The target is an Smr domain-containing protein from the Terrabacteria group, and the sequence shown may be just one domain of it.

Target sequence: MHNLNLMGSNHLPSIDLHGMDRDTARILSKEFLEDQYSLGKRAVVIIHGKGKRVLKQEIHEMLKREKIVQDFFIDFFNDGATIVELIEKTKN

Starting nanobody, numbered sequentially along the chain: QVQLVESGGGLVQVGGSLRLSCVVSGSISGPSPMGWYRQAPGKRREMVADIYRTGVKAYAGSVKGRFTISRDNAKKTSYLQMNNVKPEDTGVYYCRLRDSGIYWGQGTQVTVSS

Predicted structure:
């Protein structure tokens, strides 16, 4: 995957969605991404947990459709989390 | 009219603790998302912590494990418990409410002294 994945994600802003239903996780993930993008952040973490692939699948499908998402991949150090890279915010 | 009033800011020693409060005045629709954001001189405002309608929480990586956001829905109040503070935590802390729009408080200064 990428240099960011190999360096880990402890320093990145994160949202913890484990245990949430699919619709809630999708909605909150999108709000979180938009908020962080508006603040100029280039990378964030979405924690979906390991036990229910349904949340991971739902979040990944949403990420594929989001215009502000440049790339995403499972955290090398924690497969219950996805690292999301955001496009650079254009100023003004 | 919805207004946000922060309190609890001030001077705190490195390694110490501080508790910020944000009270919402006016009418809001249930447990609306609330959060804490901070800005240091010369830097962009950043998310410190958010708590969503469902109780889901988000944190900046730099505060995870040290800060805890909580909410008392009956009092329409959000709290930020800041433990083991570091010089990098110095800045103006703003309360944010998302309820039919985005509302900000005036901010409260937190200064971490070495």
């Amino acid at each position: 995957m990428h240099n960011l994945n190999l360096m880990g994600s402890n320093h990145l802003p994160s949202i913890d969605l484990h245990g949430m239903d699919r619709d809630t996780a999708r909605i909150l993930s999108k709000e979180f991404l938009e908020d962080q993008y508006s603040l100029g952040k280039r990378a964030v973490v979405i924690i979906h947990g390991k036990g229910k692939r349904v949340l991971k699948q739902e979040i990944h499908e949403m990420l594929k459709r989001e215009k502000i998402v440049q790339d995403f991949f499972i955290d090398f150090f924690n497969d219950g989390a996805t690292i999301v890279e955001l496009i650079e915010k254009t100023k003004n | 009219q919805v207004q946000l009033v922060e309190s609890g800011g001030g001077l705190v020693q490195v390694g110490g603790s501080l508790r910020l409060s944000c009270v919402v005045s006016g009418s809001i629709s249930g447990p609306s998302p609330m959060g804490w954001y901070r800005q240091a001189p010369g830097k962009r405002r950043e998310m410190v912590a958010d708590i969503y309608r469902t109780g889901v929480k988000a944190y900046a990586g730099s505060v995870k494990g040290r800060f805890t956001i909580s909410r008392d829905n009956a009092k329409k109040t959000s709290y930020l418990q800041m433990n083991n503070v570091k010089p990098e935590d110095t800045g103006v802390y703003y309360c944010r409410l998302r309820d039919s729009g985005i509302y900000w408080g005036q901010g409260t200064q937190v200064t971490v002294s070495s």

Every structure and binding outcome here is a computational prediction, not a measurement.

## Candidate 1: CDR2 positions 57 and 58

The Lys57Val/Ala58Asn variant is predicted to engage the target far less strongly than the parent sequence, which at this point is the starting design. In the parent, binder Lys57 hydrogen-bonds backbone to backbone with the target's Asp16, and Ala58 rests against the target's Ile15 and Phe32. The variant cannot be placed with confidence. A larger, polar asparagine may fit that hydrophobic spot poorly, but the swaps are not separated.

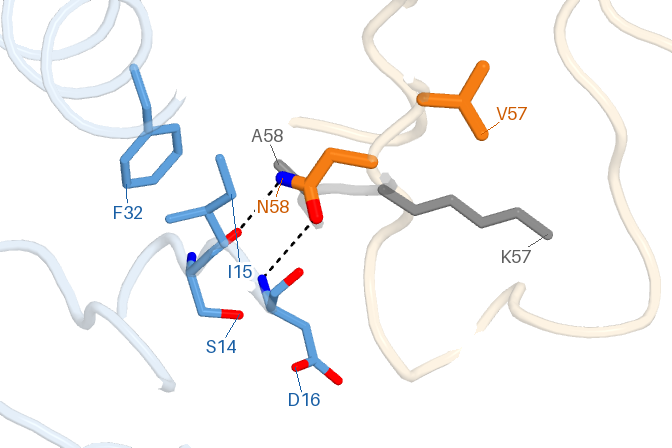
Lys57Val/Ala58Asn beside target Ser14, Ile15, Asp16 and Phe32, with old side chains gray, new ones orange and target residues blue. These views use one predicted model apiece and draw its polar contacts as dashes; the text goes by what most predictions agree on, which may be fewer bonds.

## Candidate 2: positions 56, 59 and 96

If you make Val56Met/Tyr59Pro/Arg96Ser, predicted binding drops sharply, and no dependable complex emerges. The parent's Val56 sits among target Ile15, Leu17, Met20 and Leu28, its Tyr59 backbone pairs with target Ser14, and its Arg96 forms a salt bridge with target Asp35. Methionine is longer than valine, proline has no amide hydrogen to donate, and serine has no charge, so any of the three could be responsible.

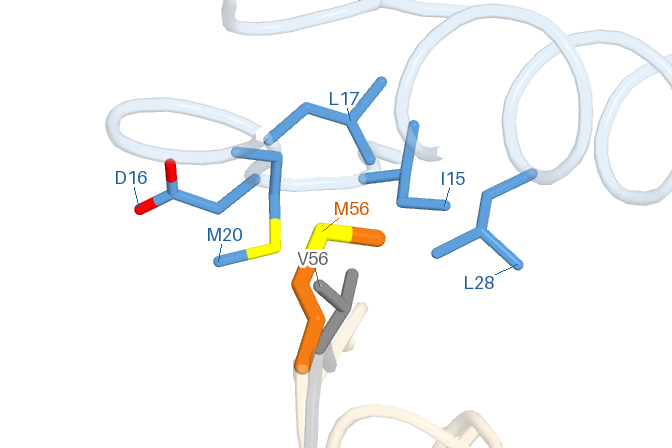
Val56Met laid onto the parent's pose, with target Ile15, Asp16, Leu17, Met20 and Leu28.

## Candidate 3: CDR3 position 98

Following Arg98Asp, the target is expected to be bound much worse than by the parent sequence. Binder Arg98 forms a salt bridge with target Asp35, and with aspartate in its place the binding mode becomes uncertain. The likely cause is charge reversal, which trades an attraction for a repulsion next to the target's acidic Glu31 and Asp35.

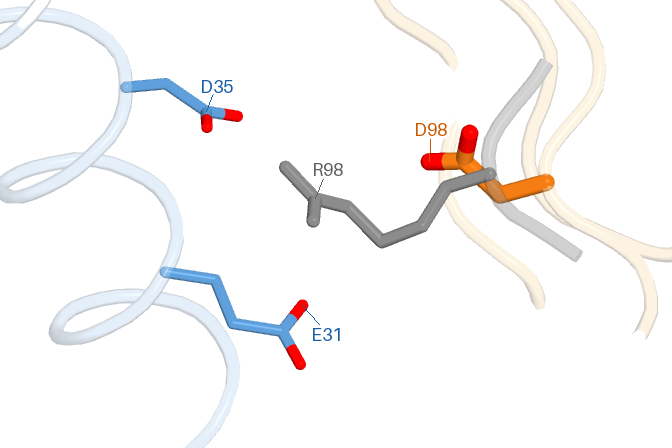
Arg98Asp with target Glu31 and Asp35.

## Candidate 4: CDR2 positions 52, 58 and 59

Tyr52Asp/Ala58Thr/Tyr59Phe greatly reduces predicted binding and leaves no trustworthy pose. In the parent, binder Tyr52 lies against target Ile15 and Leu28. Aspartate would put a negative charge on that hydrophobic surface, close to the target's own acids. Threonine also adds bulk where Ala58 meets target Ile15 and Phe32, and position 59 loses its hydroxyl, so the blame cannot be assigned.

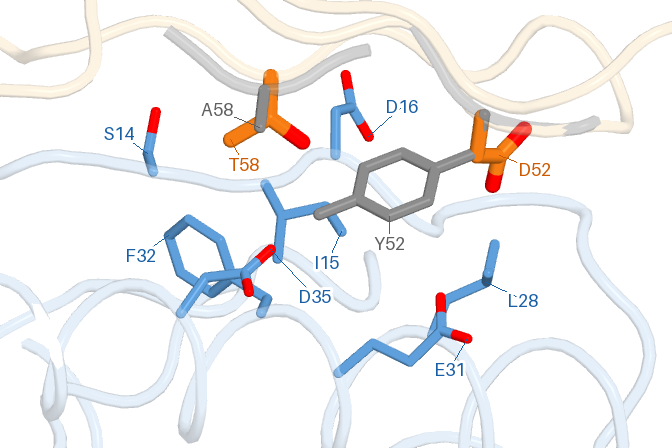
Tyr52Asp/Ala58Thr superimposed on the parent's pose, with target Ser14, Ile15, Asp16, Leu28, Glu31, Phe32 and Asp35.

## Candidate 5: CDR2 position 56

The Val56Lys variant is modelled as engaging the target much more weakly than the parent sequence. Binder Val56 nestles among target Ile15, Leu17, Met20 and Leu28, whereas the lysine variant finds no settled position. This swap stands alone, and it suggests that the hydrophobic cluster has little tolerance for a long, charged side chain.

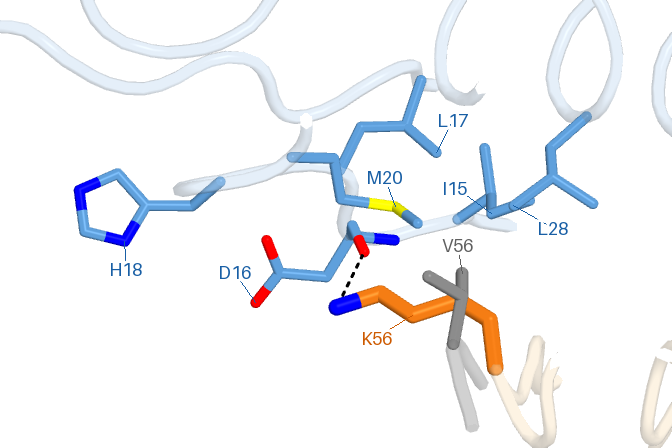
Val56Lys with target Ile15, Asp16, Leu17, His18, Met20 and Leu28.

## Candidate 6: positions 59 and 96

With Tyr59Lys/Arg96His, computed binding falls steeply and the complex is no longer reliably modelled. Binder Tyr59 bonds to target Ser14 through its backbone, which lysine could in principle do too. Histidine is shorter than arginine and mostly neutral, so it is a poor substitute in the salt bridge to target Asp35. That is a plausible cause, though neither swap is tested alone.

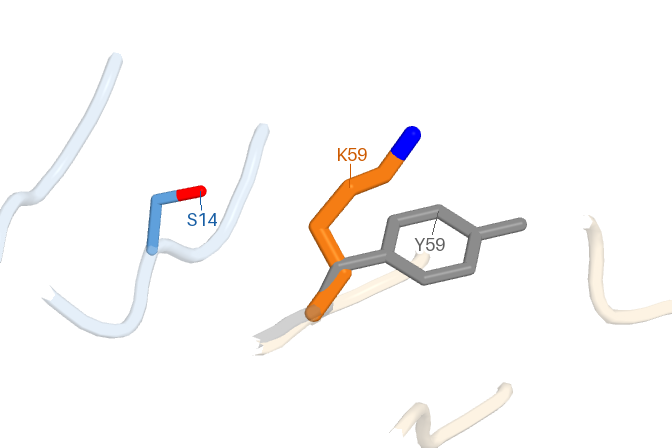
Tyr59Lys with target Ser14.

## Candidate 7: CDR1 position 29

After Ser29Phe, the target is predicted to be bound better than by the parent sequence. Neither serine nor phenylalanine at this binder position keeps up a contact with the target, so direct contacts do not explain the gain. An effect on the shape of CDR1 is possible. Ser29Phe is carried forward into the new parent.

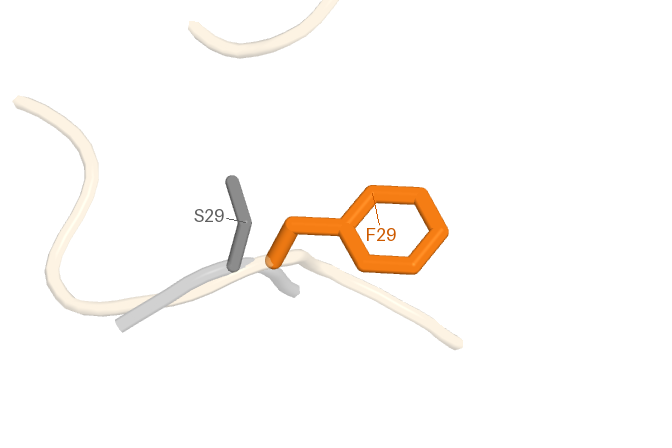
Ser29Phe, with no target residue near enough to be drawn.

## Candidate 8: positions 59, 96 and 98

Tyr59Arg/Arg96Gln/Arg98Gln cuts predicted binding heavily, with no convincing placement on the target. In the current parent, binder Arg96 pairs with target Asp35, and Arg98 reaches both Glu31 and Asp35. Glutamine can hydrogen-bond but cannot form salt bridges, so the acidic patch probably misses its partners. The added arginine at 59, where the binder's backbone meets target Ser14, does not make up for this and may do harm of its own.

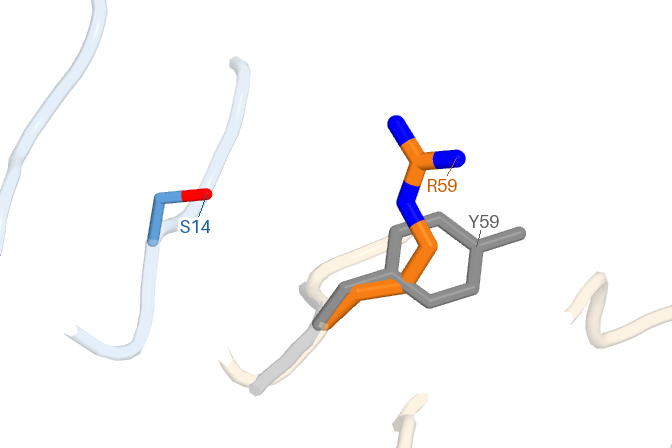
Tyr59Arg overlaid on the parent's pose, with target Ser14.

## Candidate 9: positions 34, 98 and 100

The Met34Val/Arg98Lys/Ser100Gly variant is predicted to engage the target far more strongly than the parent sequence. Binder Lys98 keeps the salt bridges to target Glu31 and Asp35, while binder positions 34 and 100 have no lasting target contact before or after.

The new contacts appear at the unchanged binder Tyr52, which now also lies against target Glu31 and Phe32 and hydrogen-bonds to Asp35. The swaps may let the tyrosine settle more closely onto the target's helix, but none can be credited individually. All three are carried forward.

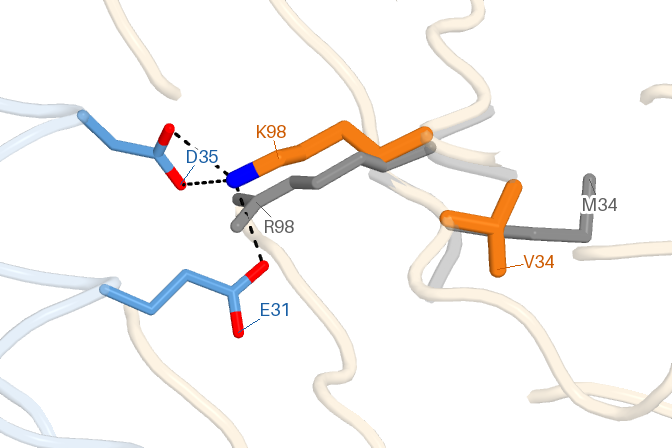
Arg98Lys and Met34Val, with target Glu31 and Asp35.

## Candidate 10: positions 28 and 54

If you make Ile28Thr/Thr54Leu in the binder, predicted binding goes up. Binder position 28 stays out of steady contact with either side chain. Binder Thr54 grazes target Met20, Thr24 and Leu28, and its leucine replacement only brushes Thr24. The contacts therefore offer no explanation, and either swap could be the useful one. Both join the parent sequence.

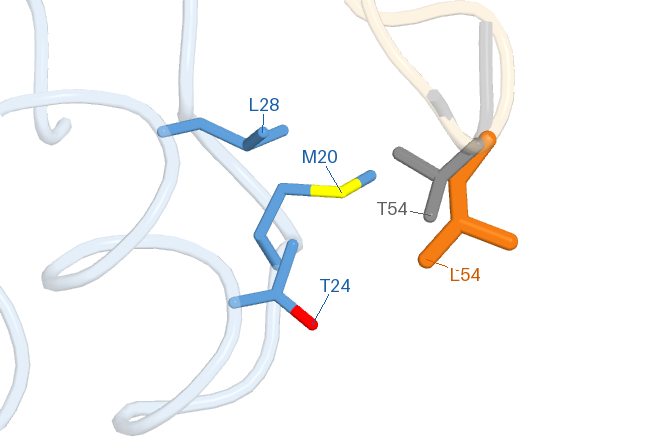
Thr54Leu with target Met20, Thr24 and Leu28.

## Candidate 11: CDR2 position 56

Following Val56Arg, the target is expected to be bound far worse than by the parent sequence. The arginine still lies against target Leu17, Met20 and Leu28 and adds a hydrogen bond to the backbone of His18, while binder Leu54 picks up target Met20. However, position 56 loses target Ile15, binder Tyr52 loses target Leu28, and binder Met47 loses target Pro13. The long side chain seems to unseat its neighbors, at a cost that the new contacts do not repay.

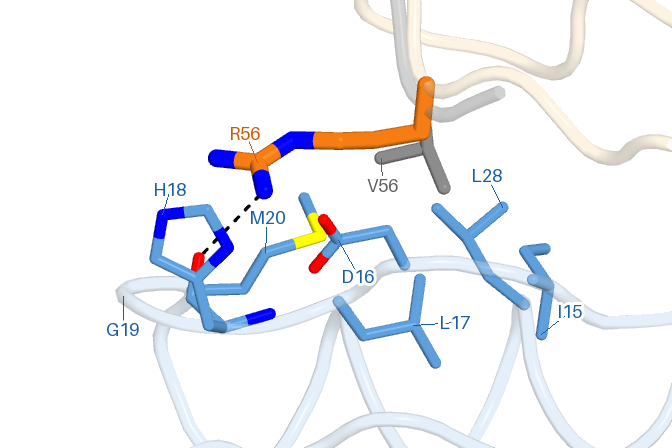
Val56Arg with target Ile15, Asp16, Leu17, His18, Gly19, Met20 and Leu28.

## Candidate 12: positions 33, 52 and 53

Pro33Val/Tyr52Met/Arg53Asn lowers modelled binding by a wide margin. Binder Tyr52 covers target Ile15, Leu28, Glu31 and Phe32 and hydrogen-bonds to Asp35, but methionine keeps only Leu28. Binder Asn53 gives up the arginine's light touch on target Ile27 and Leu28, and Val33 skims target Glu31 as the proline does.

Elsewhere, binder Met47, Val56 and Lys98 let go of target Pro13, Leu17 and Glu31, respectively. The swaps are not isolated, but the pattern suggests that a hydrophobic chain cannot replace tyrosine's ring and hydroxyl.

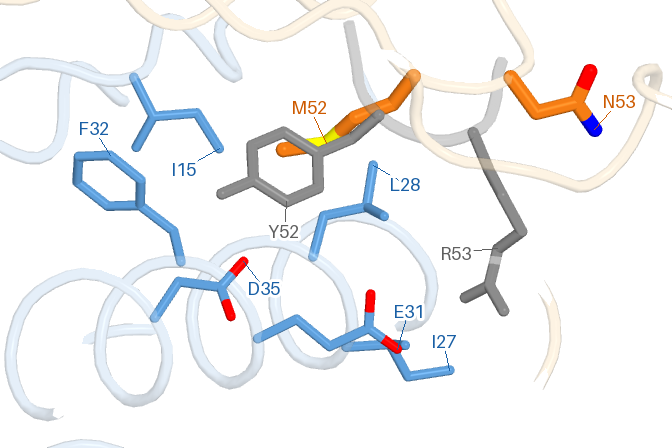
Tyr52Met/Arg53Asn with target Ile15, Ile27, Leu28, Glu31, Phe32 and Asp35.

## Candidate 13: CDR2 positions 52, 53 and 59

The Tyr52Asn/Arg53Tyr/Tyr59Leu variant is computed to engage the target much less strongly than the parent sequence, and its pose is unresolved. Asparagine is probably too short and polar to span target Ile15, Leu28, Glu31 and Phe32 as binder Tyr52 does. A tyrosine at 53, where the parent only skims target Ile27 and Leu28, brings no rescue. The part played by binder Leu59, at the backbone link to target Ser14, is unknown.

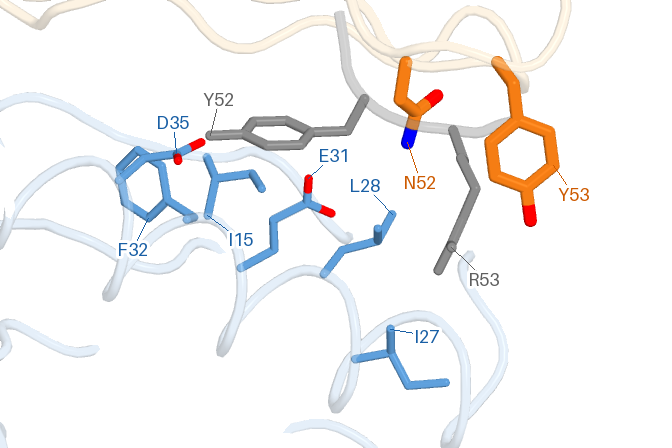
Tyr52Asn/Arg53Tyr laid onto the parent's pose, with target Ile15, Ile27, Leu28, Glu31, Phe32 and Asp35.

## Candidate 14: positions 33, 52 and 58

With Pro33Lys/Tyr52Asn/Ala58Pro, predicted binding goes far down, and no credible complex forms. A lysine at binder position 33 might look like a good match for the nearby target Glu31. Any such benefit is hidden, because the variant also removes the Tyr52 ring and puts proline between binder residues 57 and 59, where it could distort their backbone pairing with target Asp16 and Ser14.

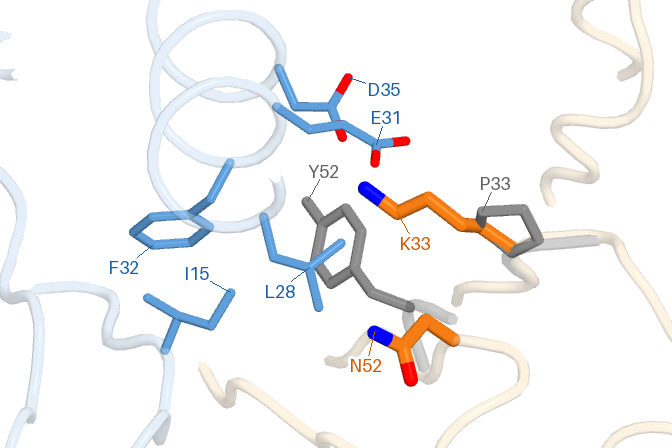
Tyr52Asn and Pro33Lys superimposed on the parent's pose, with target Ile15, Leu28, Glu31, Phe32 and Asp35.

## Candidate 15: positions 52, 58 and 96

After Tyr52Pro/Ala58Pro/Arg96His, the target is predicted to be bound much worse than by the parent sequence. The model cannot settle on an arrangement of the two proteins. The prolines may strain CDR2 just where binder Tyr52 and Ala58 share target Ile15 and Phe32. Target Asp35 also stands to lose both the tyrosine's hydrogen bond and the charge of binder Arg96.

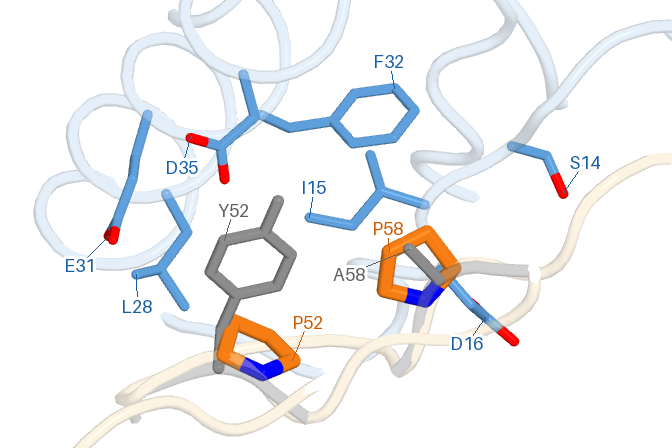
Tyr52Pro/Ala58Pro overlaid on the parent's pose, with target Ser14, Ile15, Asp16, Leu28, Glu31, Phe32 and Asp35.

## Candidate 16: CDR2 positions 52, 54 and 59

Tyr52Ser/Leu54Ala/Tyr59Lys strongly reduces expected binding and yields no reliable pose. Serine keeps a hydroxyl at binder position 52, but has neither the reach that takes tyrosine to target Asp35 nor the ring that covers the neighboring hydrophobic residues. This looks more costly than trimming binder Leu54, which hardly meets target Thr24. The lysine at the backbone link to target Ser14 may also contribute.

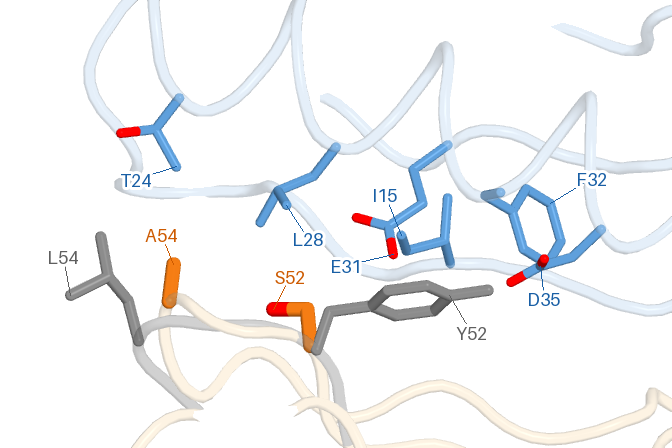
Tyr52Ser/Leu54Ala laid onto the parent's pose, with target Ile15, Thr24, Leu28, Glu31, Phe32 and Asp35.

## Candidate 17: positions 52, 56 and 96

The Tyr52Lys/Val56Ile/Arg96Tyr variant is predicted to hold the target far more weakly than the parent sequence, with its placement left in doubt. It puts a charge where binder Tyr52 meets target Ile15, Leu28 and Phe32, and removes the charge that binder Arg96 offers target Asp35. Either could be enough, so the result says little about whether the mild Val56Ile swap would be tolerated alone.

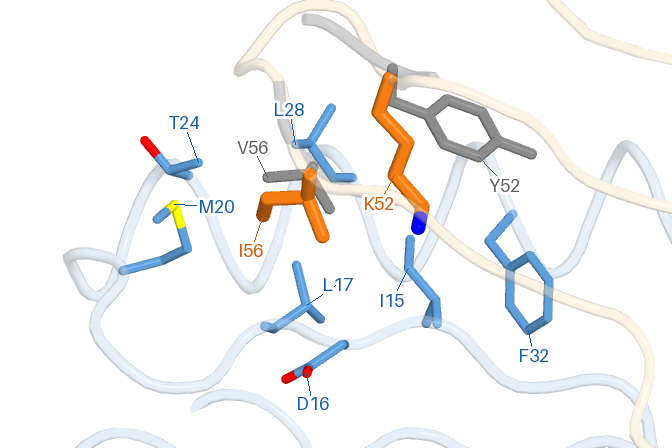
Tyr52Lys/Val56Ile superimposed on the parent's pose, with target Ile15, Asp16, Leu17, Met20, Thr24, Leu28 and Phe32.

## Candidate 18: CDR2 positions 56 and 59

If you make Val56Phe/Tyr59Val, computed binding drops substantially. Binder Phe56 touches target Met20 and Leu28 but loses Ile15 and Leu17, and the adjacent Lys57 loses its backbone hydrogen bond to target Asp16. Binder Val59 keeps the backbone bond to target Ser14, and Arg53 gains firmer contact with target Leu28. Since the losses cluster around position 56, the likelier explanation is that the ring is too bulky and pushes the strands apart.

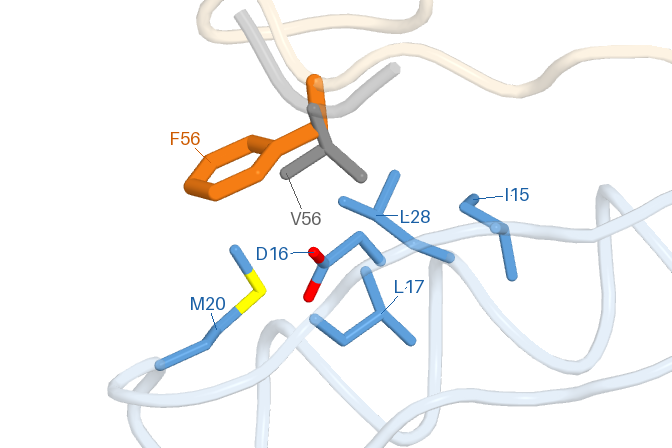
Val56Phe with target Ile15, Asp16, Leu17, Met20 and Leu28.

## Candidate 19: CDR2 positions 50 and 56

Following Asp50Asn/Val56Ser, the target is expected to be bound far worse than by the parent sequence. Asparagine removes the like-charge pairing of binder Asp50 with target Asp35 and makes only glancing contact there. Binder Ser56 merely skims target Asp16, Leu17, Met20 and Leu28, and binder Met47 comes away from target Pro13 and Gln36. A small, polar serine probably leaves the hydrophobic cluster underfilled, which could mask any benefit from Asp50Asn.

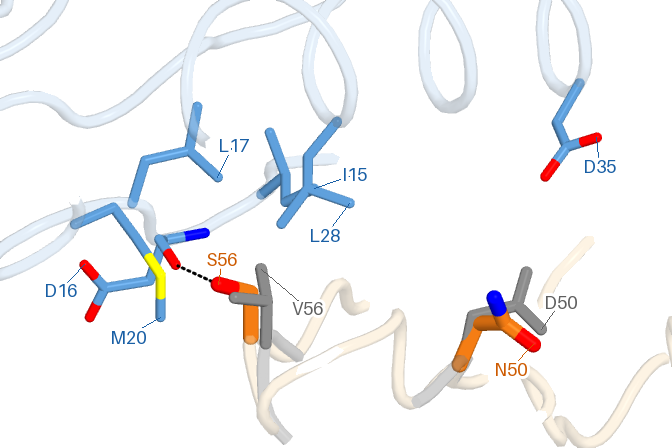
Val56Ser and Asp50Asn, with target Ile15, Asp16, Leu17, Met20, Leu28 and Asp35.

## The resulting design and what the target wants

The best design is candidate 10, which carries Ile28Thr/Ser29Phe/Met34Val/Thr54Leu/Arg98Lys/Ser100Gly. Its interface is modelled with confidence, and it is predicted to bind far better than the starting nanobody.

Final sequence: QVQLVESGGGLVQVGGSLRLSCVVSGSTFGPSPVGWYRQAPGKRREMVADIYRLGVKAYAGSVKGRFTISRDNAKKTSYLQMNNVKPEDTGVYYCRLKDGGIYWGQGTQVTVSS

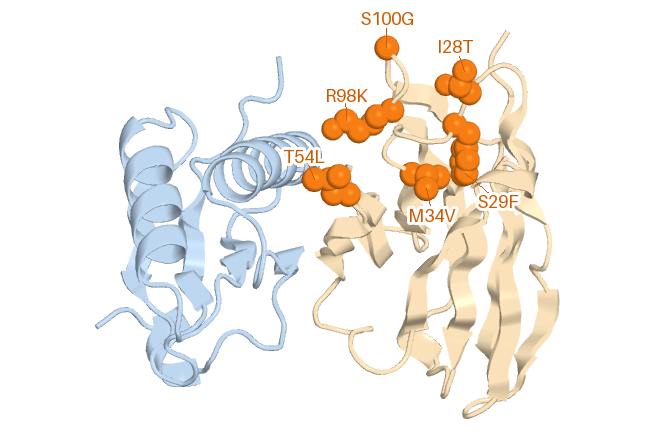
The whole final complex, with the target pale blue, the binder pale orange and the side chains that differ from the start shown as orange spheres.

The predictions favor a binder whose CDR2 runs alongside the target's strand. The backbones of binder Lys57, Tyr59 and framework Gly61 pair with target Asp16, Ser14 and Leu12, respectively, and proline is best kept out of this stretch. Although Tyr59 bonds through its backbone, every combination that replaces it fares poorly, so its side chain cannot be assumed to be free. In the framework, binder Met47 lies against target Pro13, Phe32 and Gln36, and Tyr37 against target Leu39, though neither is varied.

On the hydrophobic surface, the predictions favor a close fit. Binder position 56 suits a compact, nonpolar valine against target Ile15, Leu17, Met20 and Leu28. Lysine and arginine each do badly there alone, and variants with bulkier or polar residues do badly in combination. Position 58 appears to suit a small alanine against target Ile15 and Phe32. Position 52 appears to need tyrosine, whose ring covers target Ile15, Leu28, Glu31 and Phe32 while it hydrogen-bonds to Asp35. The evidence at 52 and 58 comes only from combined swaps.

Opposite target Glu31 and Asp35, the predictions favor positive charge, with arginine at binder position 96 and lysine or arginine at 98. An acid at 98 is to be avoided, and no variant with a neutral residue at either position holds up. Whether neutralizing binder Asp50 helps remains open. All the predicted gains come from candidates that preserve these charges and the CDR2 core while changing residues with little or no direct target contact.